Redesigning a nanobody against a Burkholderiales DUF6950 protein

The starting design is a 112-residue nanobody that sits across helices and a loop of a DUF6950 domain-containing protein from Burkholderiales. All structures and binding effects here are computed, not measured.

Target sequence: MTELDDFVNARRAIPFEYFQHDCAHVAADWVKARTGHDALAPLRGEGAPLDGGSLLRALRFVRQAGGGADARASFIAAGEFLLGPARPGLTARRGDVVLARSGAKVGRVSGYSFGICTGAHVVAPGTDRLEFLPITSAEAAWSL

Starting nanobody: EVQLVESGGGLVQAGGSLRLSCVASGIDSLSKMNAWYRQPPGNERDWVATIVNDGTFYADSVKGRFTVSRDNAKNTLYLQMNSLEPEDTATYYCWDFRRRIWGQGTLVTVSS

Predicted complex (target, then binder):
Amino acid sequence: MTELDDFVNARRAIPFEYFQHDCAHVAADWVKARTGHDALAPLRGEGAPLDGGSLLRALRFVRQAGGGADARASFIAAGEFLLGPARPGLTARRGDVVLARSGAKVGRVSGYSFGICTGAHVVAPGTDRLEFLPITSAEAAWSL
Amino acid sequence: EVQLVESGGGLVQAGGSLRLSCVASGIDSLSKMNAWYRQPPGNERDWVATIVNDGTFYADSVKGRFTVSRDNAKNTLYLQMNSLEPEDTATYYCWDFRRRIWGQGTLVTVSS
């Protein structure tokens, strides 16, 4: 899929920035490139979860989506509300949006990050550049 | 087969109140995340309020005047609209995030 290669290459060295170039927004940009739809549109607007660049408000949305569940389940629930039913992470195919377990350079606040399956990896924004996580870190997947 | 049906719209004077309802049919329950949107005449659809389990979010323009709620036993989403203003005139739509479906809309007209 050369479209995905072009998308990744254009963003490879862009530094992490909340509400501009973060795990949710990179994934949403890819969804928009593939489908024409803004997956985050329901969370935008004055007073909405993404309004004003408030990480606390955005995380409150995720917490409420989970209904008291742990972080993994809460992020999966948020993904399901925005993208539809999740598939198991192990079924991820190139071009799918993925929720991945993360490490020191990606998803440090929650331990999880949305990303895009490239085949053997999940690409997600790290501090200074896009990072490539093993596909075995995938917890959930969404087809586009 | 799955439908959302809005009701409760009508003509009301500025300062008045209305309560909109959205009933889900063809499913056992609404999802845990639902929203109200509105489309003013000649304009695009704007977000109004969202309910996610027990949490609520409101557009700044309606905060303090509108209340979204859900009755799971009746499979119904509500929007209580108080202190209505002419700017609130719109067709109001209910949305279910998990099923990604809209209702047909209910017209609210607020006269001065």

Numbering is sequential along each chain, not an antibody scheme. The binder's M33 in CDR1 and V52 and F57 in CDR2 gather around target F61, with the first two also reaching F81. CDR2 adds hydrogen bonds to target R60, Q64 and A65, while framework residues W47 and D60 lie along the target's E46 to A48 loop.

The first step is F97P in CDR3, which is predicted to make binding weaker. The phenylalanine rests on target P42, and with proline there is no reliable pose to compare. Lost packing or a stiffer loop may matter in this background. F97 stays.

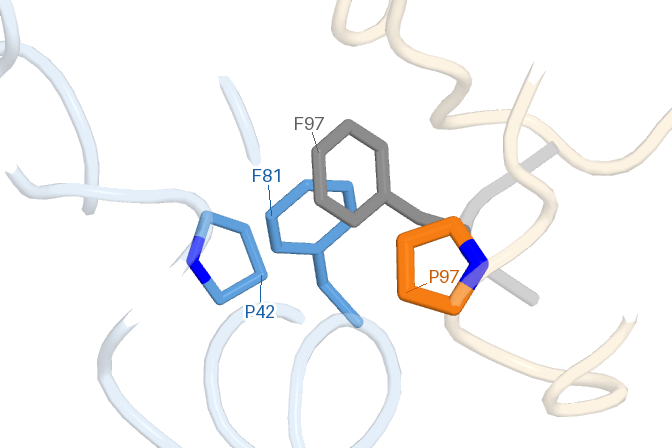
F97P near target P42 and F81, with the old side chain gray, the new one orange and target residues blue. Throughout, dashed lines are the polar contacts of just the one model drawn; only those that persist from model to model count as bonds in the text.

Relative to the start, V52I with N53G is predicted to bind worse. V52 nestles against target F61, Q64, A65 and F81, and N53 hydrogen-bonds to the backbone of Q64 and A65. Glycine has no side chain for such bonds, but the variant's placement is uncertain and either swap could be responsible. Both are dropped.

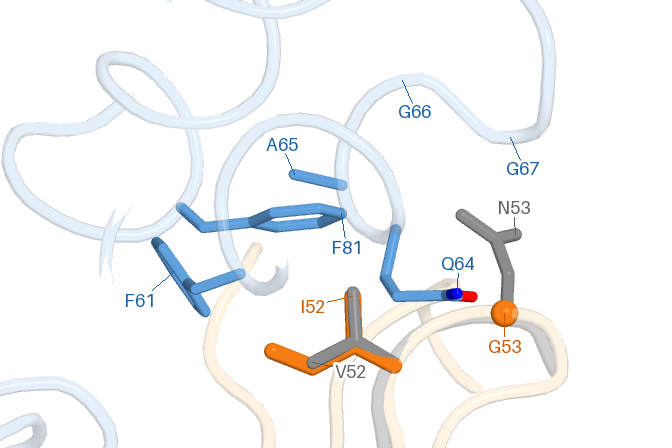
V52I and N53G laid onto the earlier pose, near target F61, Q64, A65 and F81.

M33Y with G55I is a predicted loss and is set aside. The flexible methionine lies against target F61 and F81, while G55 bonds through its backbone to target Q64. No convincing complex emerges, perhaps because a rigid ring or a branched side chain crowds these sites.

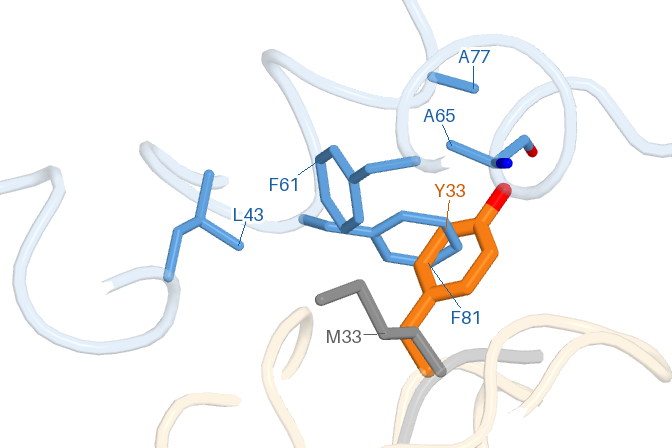
M33Y laid onto the earlier pose, near target F61 and F81.

V52I alone is expected to weaken binding, so valine remains. Isoleucine adds just one carbon where valine meets target F61, Q64, A65 and F81, yet the pose becomes uncertain. With these binder neighbors, the fit seems sensitive to small changes.

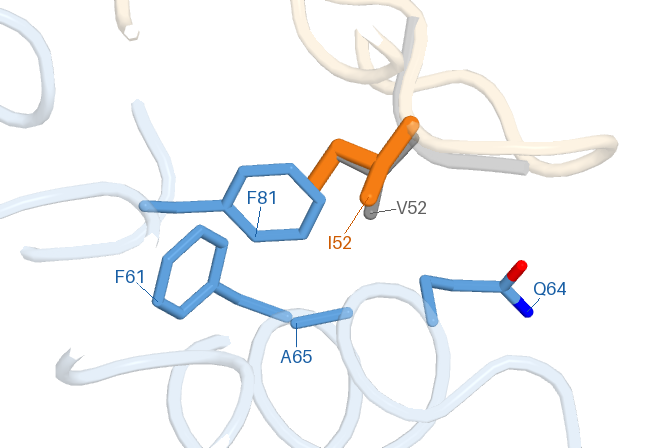
V52I among target F61, Q64, A65 and F81.

When you put G55N into the binder, predicted affinity falls, and the swap is discarded. No dependable pose shows whether the backbone bond to target Q64 survives. Glycine may allow a turn or close approach that asparagine makes harder.

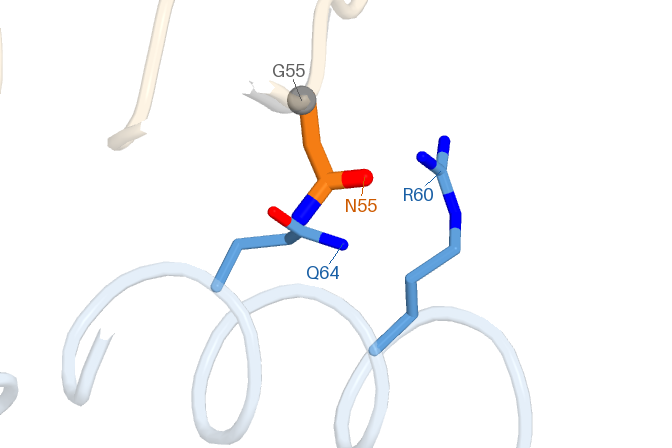
G55N laid onto the earlier pose, beside target R60 and Q64.

Adding G55S and F57D is expected to loosen binding, and neither is kept. G55 supplies the bond to target Q64, and the F57 ring spreads over target P49, R57, R60 and F61. The variant cannot be placed reliably, and the two effects cannot be separated here.

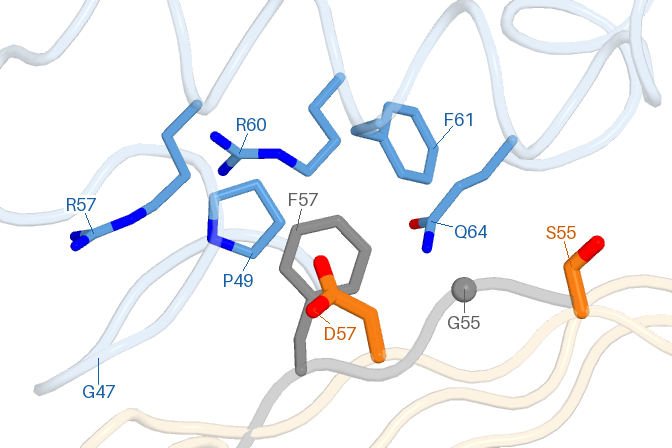
G55S and F57D near target P49, R57, R60, F61 and Q64.

F57D by itself is predicted to bind worse than the start, which remains the best design so far. Aspartate might look like a partner for target R57 and R60, but no settled pose supports that. This site likely rewards a broad nonpolar face more than a complementary charge.

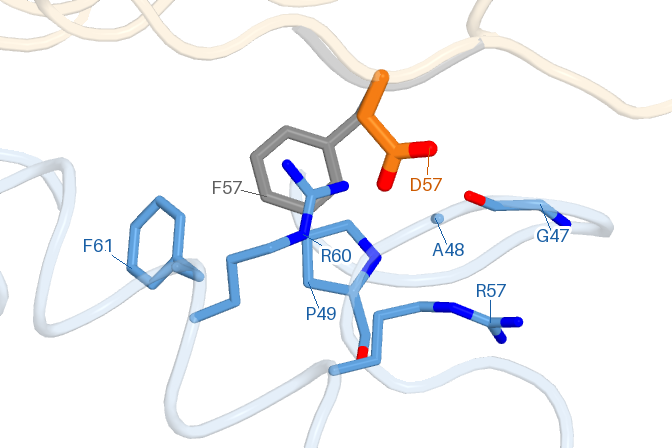
F57D laid onto the earlier pose, near target P49, R57, R60 and F61.

K32G with N53R is a large predicted gain and becomes the best design so far. K32 leaned on target F81, which glycine only grazes. R53 gives up the bond to the target's Q64 backbone, keeps the one to A65, and now lies against A65 and F81. Binder M33 also picks up target L82. Arginine's long side chain may take over the surface that lysine vacates, though this step cannot divide the credit.

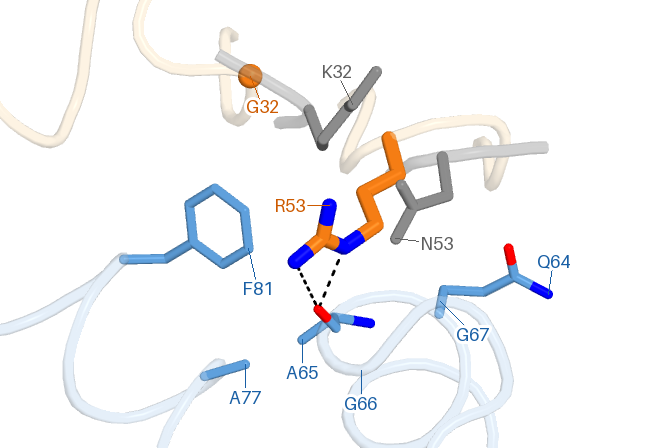
K32G and N53R near target Q64, A65 and F81.

G55N, A59G and R100P together are expected to make binding much weaker, so they go no further. Beforehand, G55 bonds to target Q64, A59 brushes target E46, and R100 now rests on target H37. The new contacts are unresolved. All three swaps alter backbone freedom, and G55N was already unfavorable alone in the starting design.

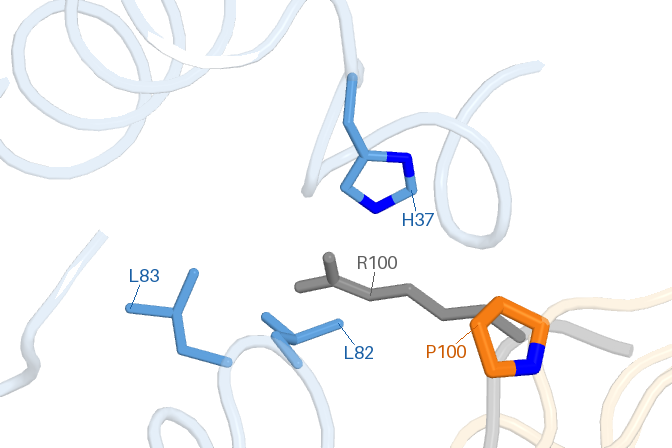
R100P laid onto the earlier pose, near target H37, L82 and L83.

With R53N and R98K, computed affinity drops sharply, and both arginines stay. R98 only skims target E80, F81 and G84, whereas R53 is well engaged with A65 and F81. Shortening residue 53 is therefore the likelier cause, although it is not isolated and the variant has no trustworthy pose.

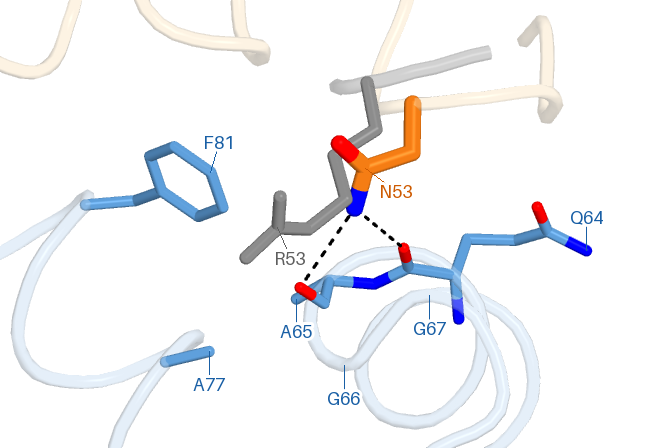
R53N near target Q64, A65 and F81.

Adding F57Y, A59V and F97T is predicted to weaken binding greatly, and the set is rejected. It puts a hydroxyl on the ring facing target P49 and F61, adds bulk near target E46, and removes the ring touching target P42 and L82. Without a clear pose, any of these could be the cause.

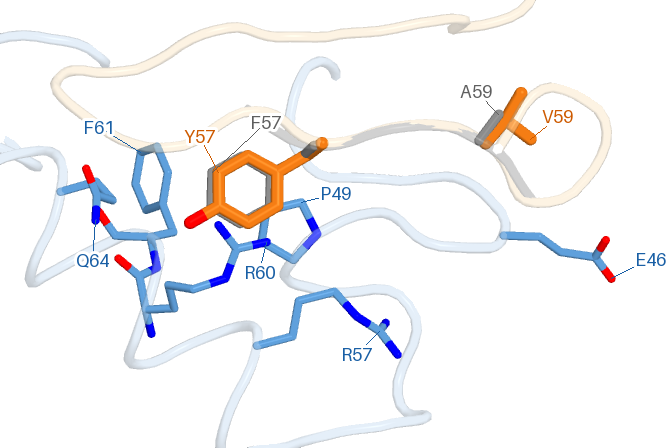
F57Y and A59V laid onto the earlier pose, near target E46, P49, R57 and F61.

Relative to the best design so far, V52F with R53M is expected to bind far worse and is not carried forward. Phenylalanine may be too large for valine's place among target F61, A65 and F81, and methionine lacks arginine's hydrogen-bonding tip. Both ideas are inferences, since the new arrangement is uncertain.

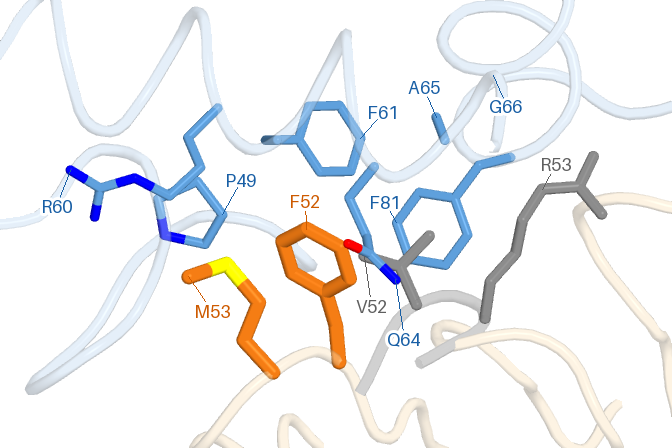
V52F and R53M near target F61, Q64, A65 and F81.

The combination of V52N, R98W and R100F is a large predicted loss and is also dropped. It brings a polar amide to the greasy patch at target F61 and F81, and replaces two arginines near target E80 and H37 with aromatics. No firm pose results, so the contacts cannot identify a culprit.

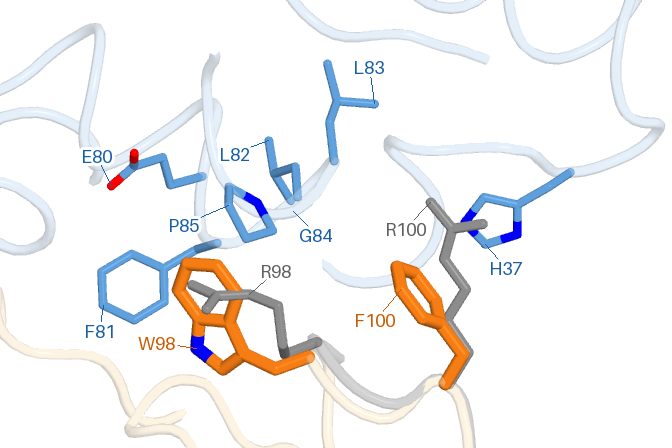
R98W and R100F laid onto the earlier pose, near target H37, E80, F81 and L82.

M33L, V52I and R99A together are expected to strengthen binding, and all three are kept. L33 touches target F61, F81 and L82 as methionine did, and I52 touches target F61, A65 and F81 as valine did. Binder position 99 has no lasting contact before or after. The contacts therefore don't explain the gain. V52I was unfavorable alone in the starting design, so either its new neighbors accommodate it or the other swaps outweigh it.

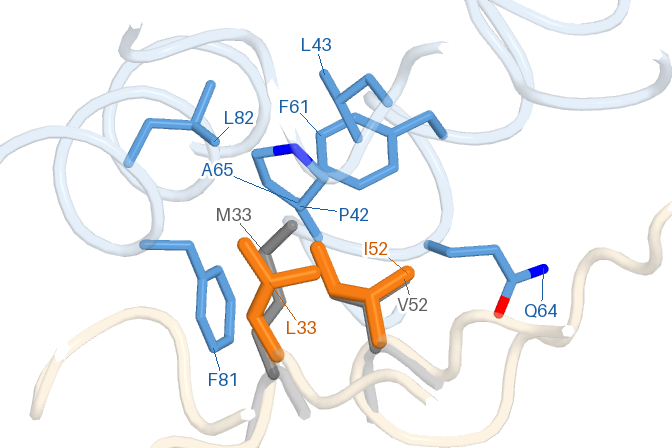
M33L and V52I near target F61, A65, F81 and L82.

When you put in L33D and G55P, predicted affinity falls steeply, and the best design so far stands. The variant finds no reliable pose. Aspartate would bury a charge where leucine meets target F61, F81 and L82, and proline could distort the backbone that bonds to target Q64.

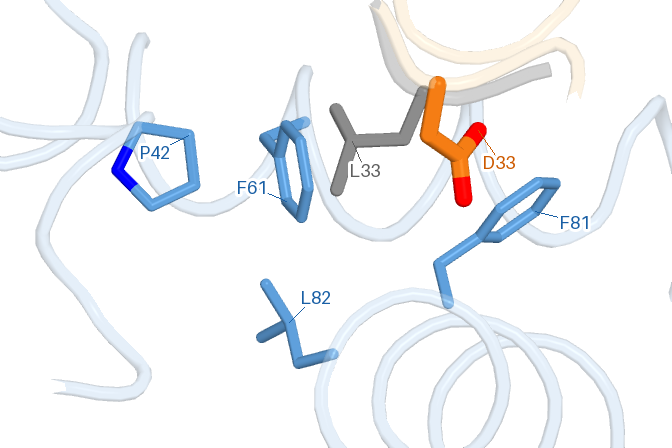
L33D laid onto the earlier pose, near target F61, F81 and L82.

Adding F97P to the current binder is predicted to make binding tighter, and it is kept. The ring had covered target H37, A39, P42 and L82, while proline only just reaches F81. Elsewhere, binder W95 gains contact with target P42, and binder I52 with target Q64, suggesting that the interface resettles. The same swap was a predicted loss at the start, so its value appears to depend on the surrounding sequence.

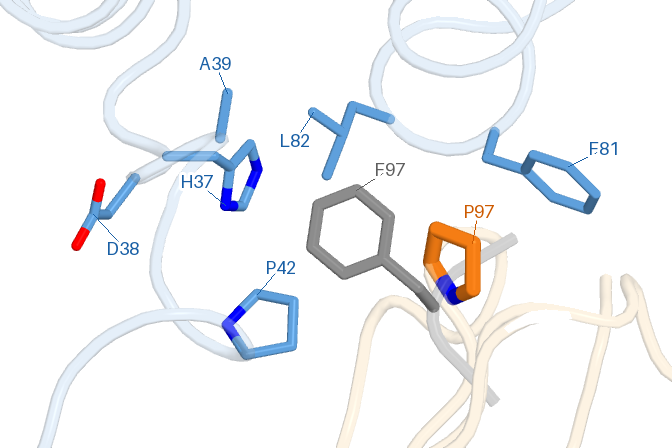
F97P near target H37, A39, P42, F81 and L82.

That gives the best design overall, with K32G, M33L, V52I, N53R, F97P and R99A. It has a confidently modelled interface and is predicted to bind far better than the start.

Final nanobody: EVQLVESGGGLVQAGGSLRLSCVASGIDSLSGLNAWYRQPPGNERDWVATIIRDGTFYADSVKGRFTVSRDNAKNTLYLQMNSLEPEDTATYYCWDPRARIWGQGTLVTVSS

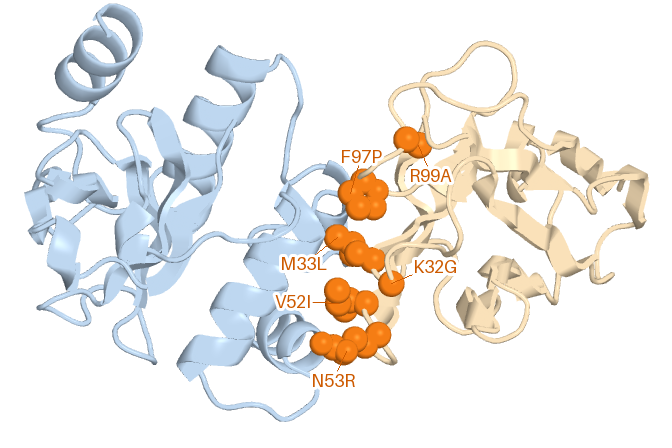
The final complex, with the target pale blue, the binder pale orange and side chains that differ from the start as orange spheres.

The predictions favor a binder that covers target F61, F81 and L82 with medium-sized aliphatic side chains, here L33 and I52, and lays phenylalanine at 57 across target P49, R57, R60 and F61. They favor arginine at 53, paired with glycine at 32, to reach both the target's A65 backbone and F81. They also favor glycine at 55 for its backbone bond to target Q64, as every variant replacing it fared worse.

Around that core, binder Y37, T50 and T56 hydrogen-bond to the target backbone at A41, P42 and R60, respectively. Binder W47 and D60 hold the target's G45 to A48 loop, and W95 covers P42. None of these supporting positions was varied.

The predictions argue against aspartate at 57 and, less directly because the swaps came in groups, against polar or aromatic side chains at 33 and 52. They support isoleucine at 52 and proline at 97 only in the company of other changes, so a rejected swap can be worth retesting once its neighbors change.